Designing a nanobody against a bacterial TIGR00153 family protein

Target, a TIGR00153 family protein: MLKKSFFGGKIEQEVIEKMKRHIEFLCSAFETFKTAMVNQDKELMSSVSDLEREGDIVRREIASSIYEGAFLPFLRPNICKFVEIVDDAFDVVEDAALEYTDVELDDKIKDDCAKIADMNLKMCEMLLIAFESLLSGEDLREKTLAIRIYEKKIDEIKFDLIKKLRAKEVKRFWEGKILSDFIFYLTNISDLIEDASDYLQIINVSLR

Starting nanobody (numbered sequentially, not by an antibody scheme): EVQLVESGGGLVQAGGSLRLSCVASGITIGDDLMAWYRQPPGNERDWVATILGDDLFYADSVKGRFTVSRDNAKNTLYLQMNSLEPEDTATYYCWDFENMIWGQGTLVTVSS

Predicted complex (target, then binder):
């Protein structure tokens, strides 16, 4: 494997460390979200926005370094897209966190949401492992497969949640809207993580 | 300390069957995302099968011949390998995605 030669420059190594940190902040945001939801801790949930802001700072530093010439031109579009998708996942988990403060979850919906939050965290942790595998030249296929398996399981839970929502009587429109938006944000994080893992595979193939 | 220990490998004739075991200690495997991999002699490690809760996934080369299962009472992951072919010759590894731990592997040799 010649992947280290494509990432071996000093500026590339600095950007790679920032990319790793960016994913680590995302994992921290998902862990915070999960813990806050399980403990019904609205103050802890509000700290998700602090982690989103930290992620945005790192994203801007990465973009600046690519603008200054990091990586070979054929790698830049897919690296930029990967970073953009990770940043989108920050935005969606923050939106879920903000809706959480106004949402009321019955016990059955709450349990399904906790499972999804846990799997979102596990998917993010696997994304970090997949990123490290790309850098070391290890096979990505098992890691991206694991991400797709989690996403499929989340989609199954989402289908059941939608059935529960459609059967639910709500007395106020905005109560239903807030609940629906929360479920949408929470259940769509996995699509973004899966998309990010697909871009790691695209980068990996282009390094052959 | 968390460990995965594979066993059940050996020499078998083509068309035969083997059952591999992966015993976990230091954790409860429960619903963990776990997998079997294999490394043929002189080649890279290849994915074989994955289990998440009740969901089972297989590589195309083993689908219909291999079955992954787990027994939570014994804290053990299994790989039932039927209709073995010489191309299945490899060291088989167990992997736990949640704890990021490999076992040491068990050698399977399929003779023609």
């Amino acid at each position: 494997m010649l992947k280290k030669s494509f990432f071996g420059g000093k500026i590339e190594q600095e950007v790679i460390e920032k990319m790793k940190r960016h994913i680590e902040f995302l994992c921290s945001a998902f862990e915070t979200f999960k813990t806050a939801m399980v403990n019904q801790d609205k103050e802890l949930m509000s700290s998700v926005s602090d982690l989103e802001r930290e992620g945005d700072i790192v994203r801007r530093e990465i973009a600046s370094s690519i603008y200054e010439g990091a990586f070979l031109p054929f790698l830049r579009p897919n690296i930029c897209k990967f970073v953009e998708i990770v940043d989108d996942a920050f935005d969606v988990v923050e939106d879920a966190a903000l809706e959480y403060t106004d949402v009321e979850l019955d016990d059955k919906i709450k349990d399904d949401c906790a499972k999804i939050a846990d799997m979102n965290l596990k998917m993010c942790e696997m994304l970090l492992i997949a990123f490290e595998s790309l850098l070391s030249g290890e096979d990505l296929r098992e890691k991206t497969l694991a991400i797709r398996i989690y996403e499929k399981k989340i989609d199954e839970i989402k289908f059941d949640l939608i059935k529960k929502l459609r059967a639910k009587e709500v007395k106020r429109f905005w109560e239903g809207k807030i609940l629906s938006d929360f479920i949408f944000y929470l259940t769509n994080i996995s699509d973004l993580i899966e998309d990010a893992s697909d871009y790691l595979q695209i980068i990996n193939v282009s390094l052959r | 300390e968390v460990q995965l220990v594979e066993s059940g490998g050996g020499l078998v004739q083509a068309g035969g069957s083997l059952r591999l075991s992966c015993v976990a200690s230091g954790i409860t495997i429960g619903d963990d995302l776990m997998a079997w991999y294999r490394q043929p002699p002189g080649n890279e490690r290849d994915w074989v099968a994955t289990i998440l809760g009740d969901d089972l996934f297989y590589a195309d080369s083993v689908k219909g011949r291999f079955t992954v299962s787990r027994d939570n009472a014994k804290n053990t992951l299994y790989l039932q390998m039927n209709s073995l072919e010489p191309e299945d010759t490899a060291t088989y590894y167990c992997w736990d995605f949640e704890n990021m731990i490999w076992g040491q592997g068990t050698l399977v040799t399929v003779s023609s």

Nothing here is measured: every structure and every effect on binding is a computed prediction.

1. Is it true that L52Y, in the binder's CDR2, would leave binding unaffected? Result: No, binding is predicted to drop. The mutation replaces a branched aliphatic side chain with a larger aromatic one bearing a hydroxyl. Neither version can be placed reliably on the target, so contacts cannot explain the difference. The starting design remains the incumbent, the best design so far.

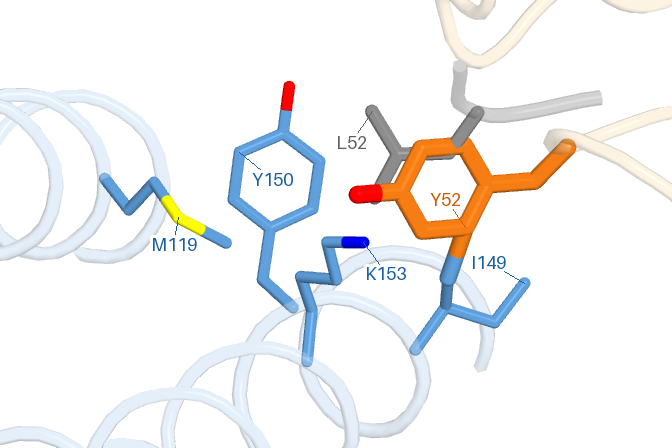
L52Y near target Met119, Ile149, Tyr150 and Lys153, with the old side chain in gray, the new one in orange and target residues in blue. Each close-up shows one of several predicted models, with close polar atoms joined by dashes; some don't hold up in repeat predictions, and the text doesn't count them.

2. Should we worry that F97L, in CDR3, might harm binding? Result: No, it is predicted to help. The model now settles on a binding position, with the binder's Leu97 against target Met126 and Ala146. A smaller, more flexible hydrophobic side chain may fit this nonpolar patch more easily than a rigid ring. F97L joins the incumbent.

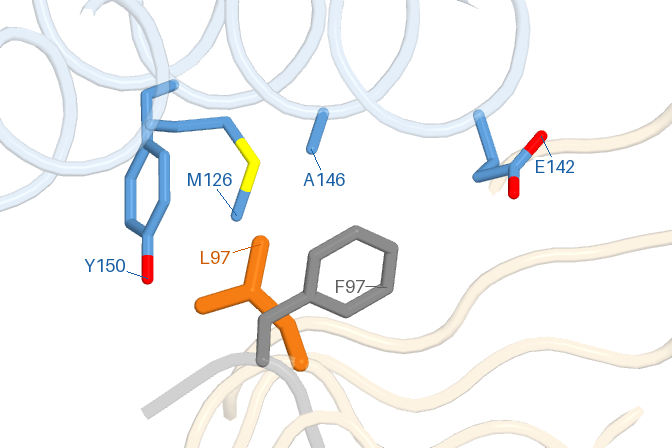
F97L with target Met126, Glu142, Ala146 and Tyr150.

3. Consider L56E, in CDR2. Does it raise, lower or preserve binding? Result: It raises predicted binding. Neither leucine nor glutamate makes lasting contact with the target here, and a backbone hydrogen bond between binder Arg45 and target Arg141 disappears. Glutamate generally suits a water-exposed position better than leucine, but the contacts do not account for the gain. The mutation is kept.

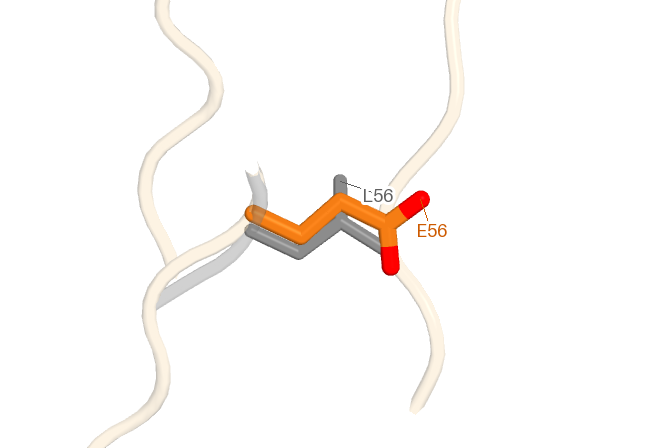
L56E, with no target residue close enough to be drawn.

4. Would binding be indifferent to L52F, in CDR2? Result: No, it is expected to weaken. The binder's Leu52 rests against target Tyr150 and Lys153, whereas phenylalanine keeps Tyr150 but trades Lys153 for Met119. The ring may be too bulky to sit where leucine does. The backbone hydrogen bond from binder Arg45 to target Arg141 returns, yet the design still falls behind, and Leu52 stays.

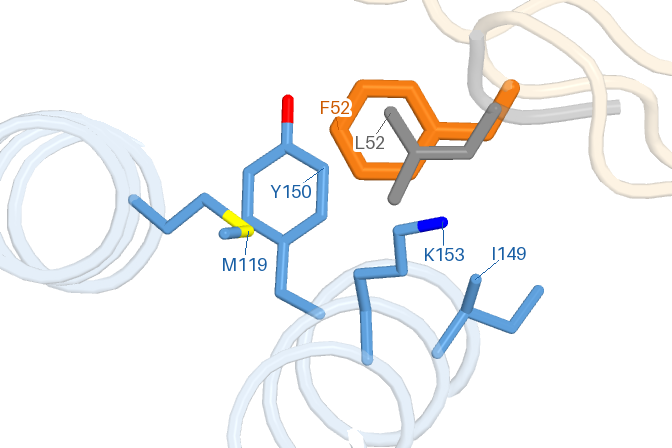
L52F with target Met119, Ile149, Tyr150 and Lys153.

5. Is there reason to fear that T50V+F57I, both in CDR2, would damage binding? Result: Yes, binding is predicted to worsen. Valine, similar in shape to threonine but without its hydroxyl, keeps position 50 against target Ile149. Ile57 also touches Ile149 but loses the phenylalanine's contact with target Lys152.

   Further off, binder Glu98 gains a hydrogen bond to target Tyr150, binder Met100 picks up target Met126 and Lys143, and binder Leu97 leaves Met126. The shorter reach at 57 may matter, but this step cannot separate the mutations. Both are dropped.

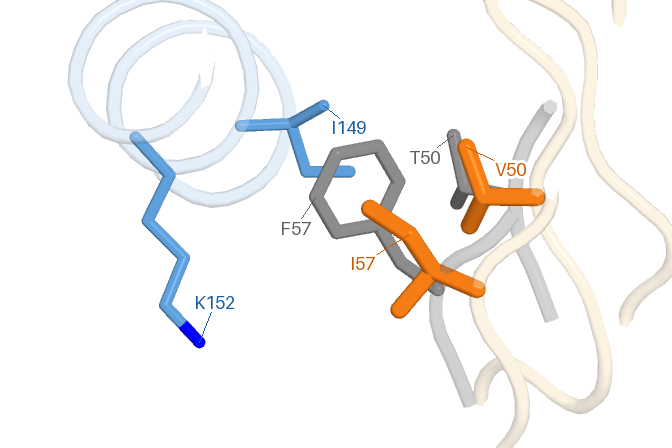
T50V+F57I with target Ile149 and Lys152.

6. Take D55R+E98W, in CDR2 and CDR3 respectively. Does binding rise, fall or hold? Result: Predicted binding falls sharply, and the model no longer finds a dependable placement. In the incumbent, Asp55 forms a salt bridge with target Lys153, despite lying near the like-charged Glu156, and Glu98 forms one with target Lys122. Arginine reverses the first charge, and bulky tryptophan removes the second. Losing these pairings is a plausible cause, though the share of each is unknown. Both acidic residues stay.

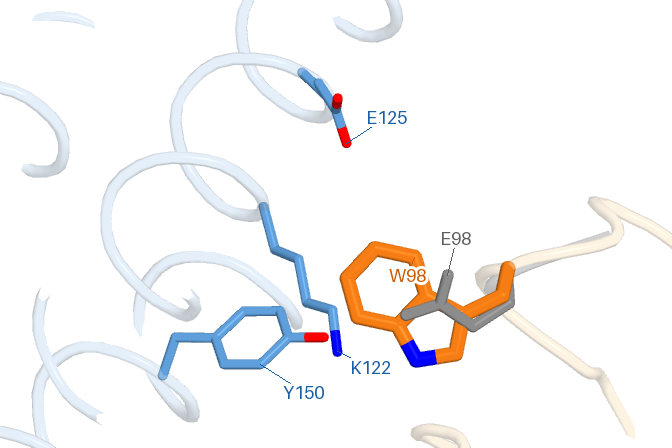
E98W, laid onto the earlier design's pose, with target Lys122, Glu125 and Tyr150.

7. Is it true that L52V, in CDR2, would make no difference to binding? Result: No, the prediction is weaker binding. Valine touches target Tyr150 and Lys153 just as leucine does, so the partners alone do not explain the loss. Being shorter and branched closer to the backbone, it may fill the space less well. With the larger rings also faring worse, the site seems to prefer leucine's size and shape, and Leu52 is retained.

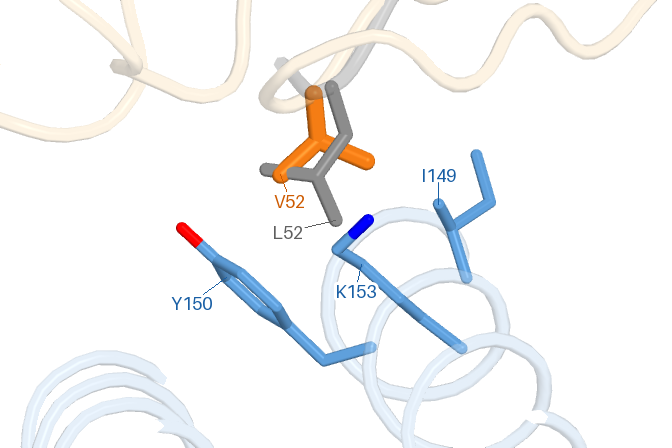
L52V with target Ile149, Tyr150 and Lys153.

8. Should we be concerned that L33F, in CDR1, might spoil binding? Result: No, the model expects an improvement. Phenylalanine lies against the same target residues as leucine, Ala146, Ile149 and Tyr150, and the binder's framework Trp47 now reaches Ile149 too. Alanine's small side chain probably leaves room for a broad ring to cover this hydrophobic surface more fully. L33F is carried forward.

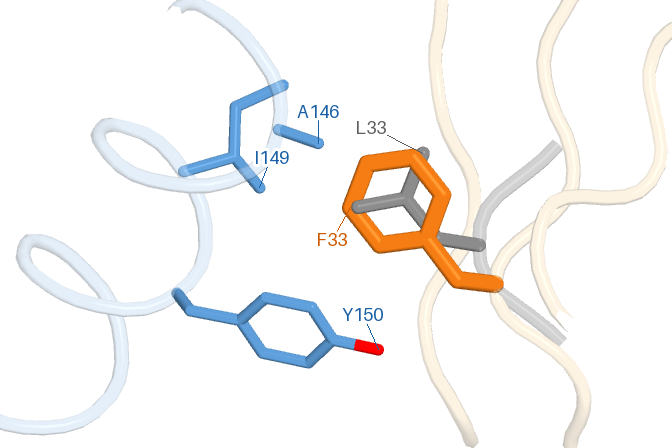
L33F with target Ala146, Ile149 and Tyr150.

9. Consider M100S, in CDR3. Is binding strengthened, weakened or preserved? Result: It is predicted to weaken. The binder's Met100 extends to target Ile129, which serine only grazes. A short polar side chain seems a poor substitute for a long hydrophobic one opposite isoleucine. The incumbent keeps Met100.

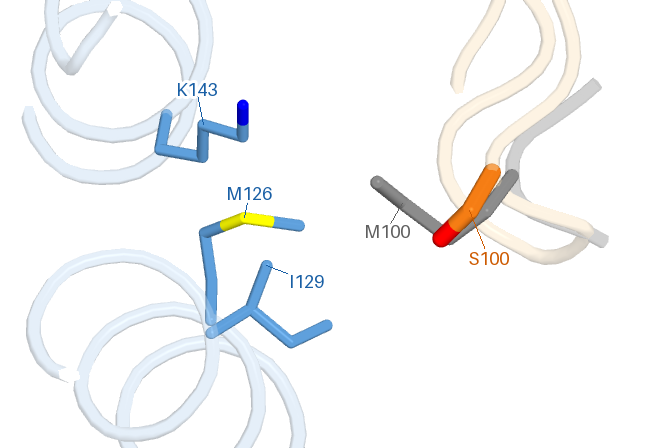
M100S with target Met126, Ile129 and Lys143.

10. Would F33R+T50V, in CDR1 and CDR2 respectively, leave binding as it is? Result: No, computed binding drops steeply, and the binder's placement becomes uncertain. In the incumbent, Phe33 covers target Ala146, Ile149 and Tyr150, with Thr50 also against Ile149. Arginine would bring a charge into this largely nonpolar patch, where shedding water is costly. That is the likelier cause, since the design carrying T50V in step 5 still had a defined interface, but neither mutation is tested alone. Both are discarded.

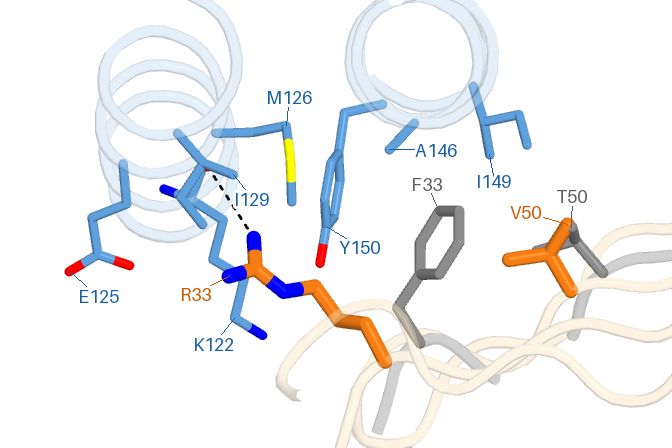
F33R+T50V with target residues including Met126, Ala146, Ile149 and Tyr150.

11. Is there cause for worry about L52F, in CDR2, now that the incumbent carries Phe33? Result: Yes, binding is predicted to be much worse. Leu52 contacts target Tyr150 in this incumbent. Phenylalanine adds target Met119 and Lys153, and binder Leu97 also gains Tyr150, so the contacts do not explain the loss. One possibility is crowding, with rings at both 33 and 52 pressing around Tyr150. Touching more of the target need not mean fitting it better, and Leu52 stays.

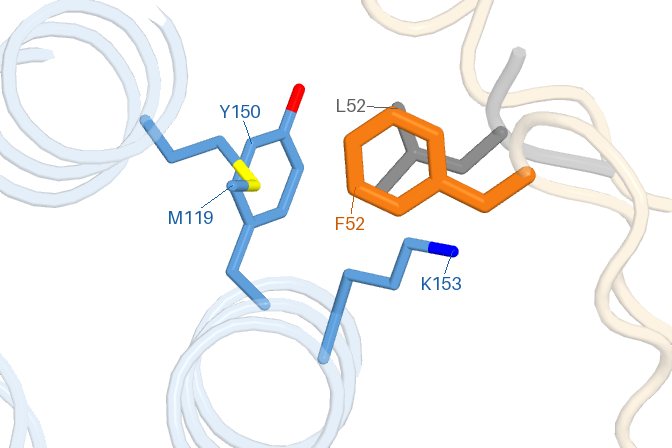
L52F with target Met119, Tyr150 and Lys153.

12. Take F57I, in CDR2, on its own. Does it raise, lower or preserve binding? Result: It lowers predicted binding. The binder's Phe57 sits against target Ile149, while isoleucine hardly reaches it. Hydrophobic character alone appears insufficient, and the position probably needs the length and flat face of a ring. This suggests that F57I contributes to the loss in step 5, although the incumbent differs. Phe57 is kept.

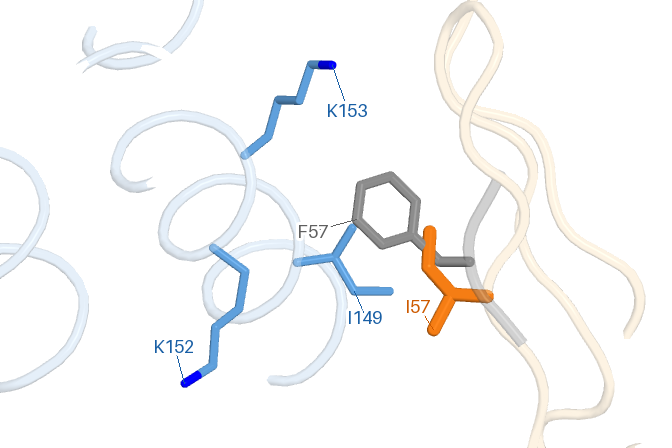
F57I with target Ile149, Lys152 and Lys153.

13. Is it true that the reversion L97F, in CDR3, would leave binding unchanged? Result: No, modelled binding declines. Leu97 contacts target Met126, and phenylalanine spreads to target Lys122 and Tyr150 as well. The wider contact does not explain the decline, but the preference agrees with step 2. The ring may fit less comfortably in this space, and the incumbent retains leucine.

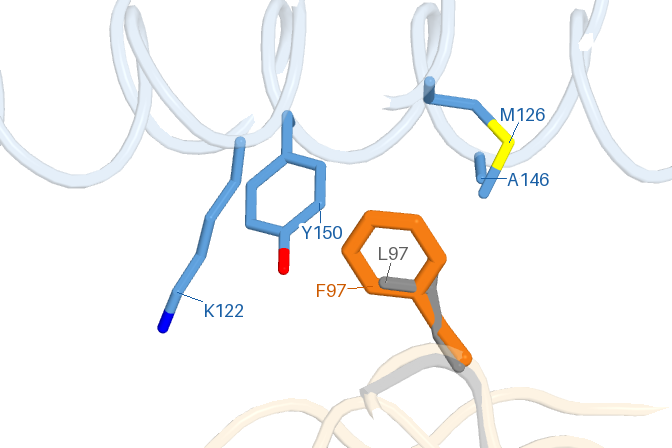
L97F with target Lys122, Met126, Ala146 and Tyr150.

14. Should we fear that G30D+F57Y, in CDR1 and CDR2 respectively, might hurt binding? Result: No, binding is predicted to improve. Position 30 has no persistent target contact as either glycine or aspartate. Tyr57 preserves the ring's contact with target Ile149, adds one with Lys152 and forms a hydrogen bond to Glu156. Tyrosine suits such a boundary between nonpolar and charged surface and is the more visible explanation, but a contribution from Asp30 cannot be excluded. Both mutations join the incumbent.

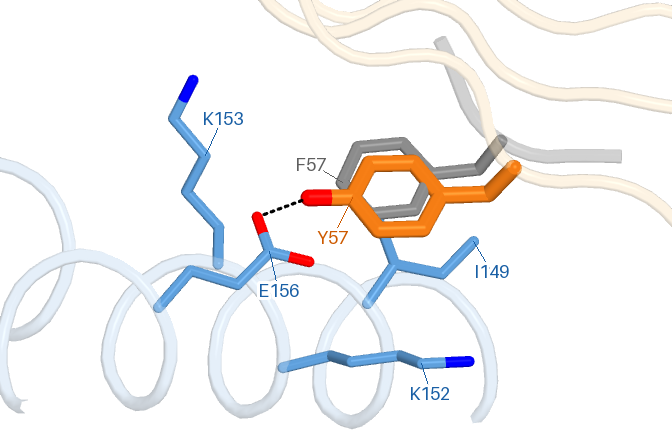
F57Y with target Ile149, Lys152, Lys153 and Glu156.

15. Consider L52E+Y57A, both in CDR2. Does binding go up, go down or stay level? Result: Predicted binding goes far down, and no trustworthy placement remains. The incumbent's Leu52 nestles against target Tyr150 and Lys153, with a backbone hydrogen bond to the latter, while Tyr57 engages target Ile149, Lys152 and Glu156. Glutamate puts a charge where a hydrophobic side chain sat, and alanine removes both ring and hydroxyl. Either could be responsible, and neither is kept.

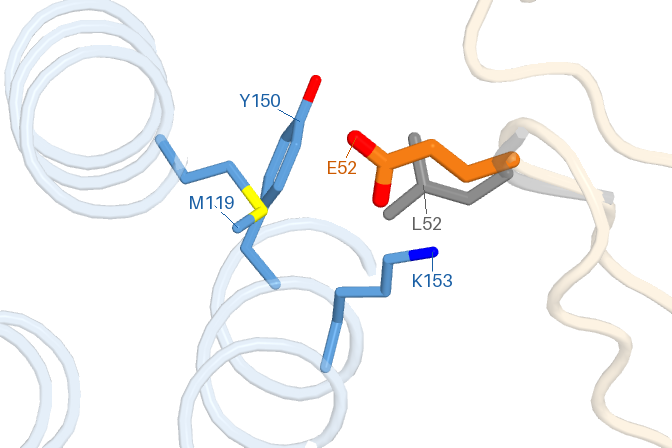
L52E, laid onto the earlier design's pose, with target Met119, Tyr150 and Lys153.

The best design is the one from step 14, carrying G30D+L33F+L56E+F57Y+F97L. Its predicted binding is far better than that of the starting nanobody, and its interface is modelled with confidence.

Final nanobody: EVQLVESGGGLVQAGGSLRLSCVASGITIDDDFMAWYRQPPGNERDWVATILGDDEYYADSVKGRFTVSRDNAKNTLYLQMNSLEPEDTATYYCWDLENMIWGQGTLVTVSS

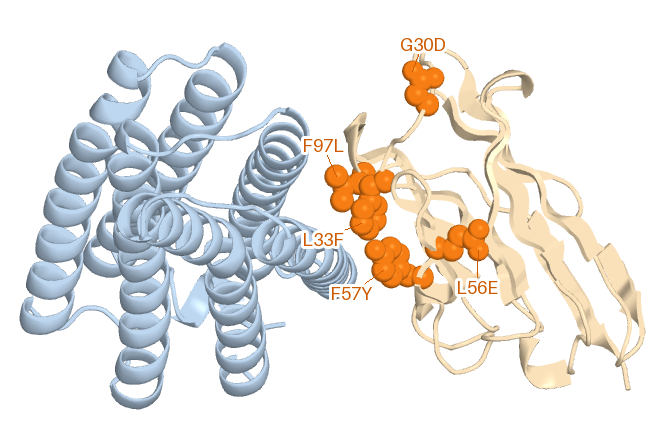
The final complex, with the target in pale blue, the binder in pale orange and side chains that differ from the start as orange spheres.

For this target, the predictions favor well-fitted hydrophobic side chains over the helical surface formed by Met126, Ile129, Ala146, Ile149 and Tyr150. On the binder, that means phenylalanine at 33, leucine at 52 and 97, and the reach of methionine at 100. Position 57 does best with a ring, and tyrosine there can also hydrogen bond to target Glu156. Binder Thr50 and framework Trp47 add cover on target Ile149, while framework Tyr37 and Trp102 meet target Glu142, though none of these is varied alone.

Around that core, the favored design pairs acidic binder residues with basic target ones: Asp55 with Lys153, Glu98 with Lys122, and the untested Glu44 with Arg141. Away from the target, glutamate is preferred to leucine at binder position 56.

The predictions argue against rings at binder positions 52 and 97, and against shorter side chains at 52, 57 and 100. On the evidence of paired mutations, they also discourage placing a charge at 33 or 52, or giving up the acidic residues at 55 and 98 together.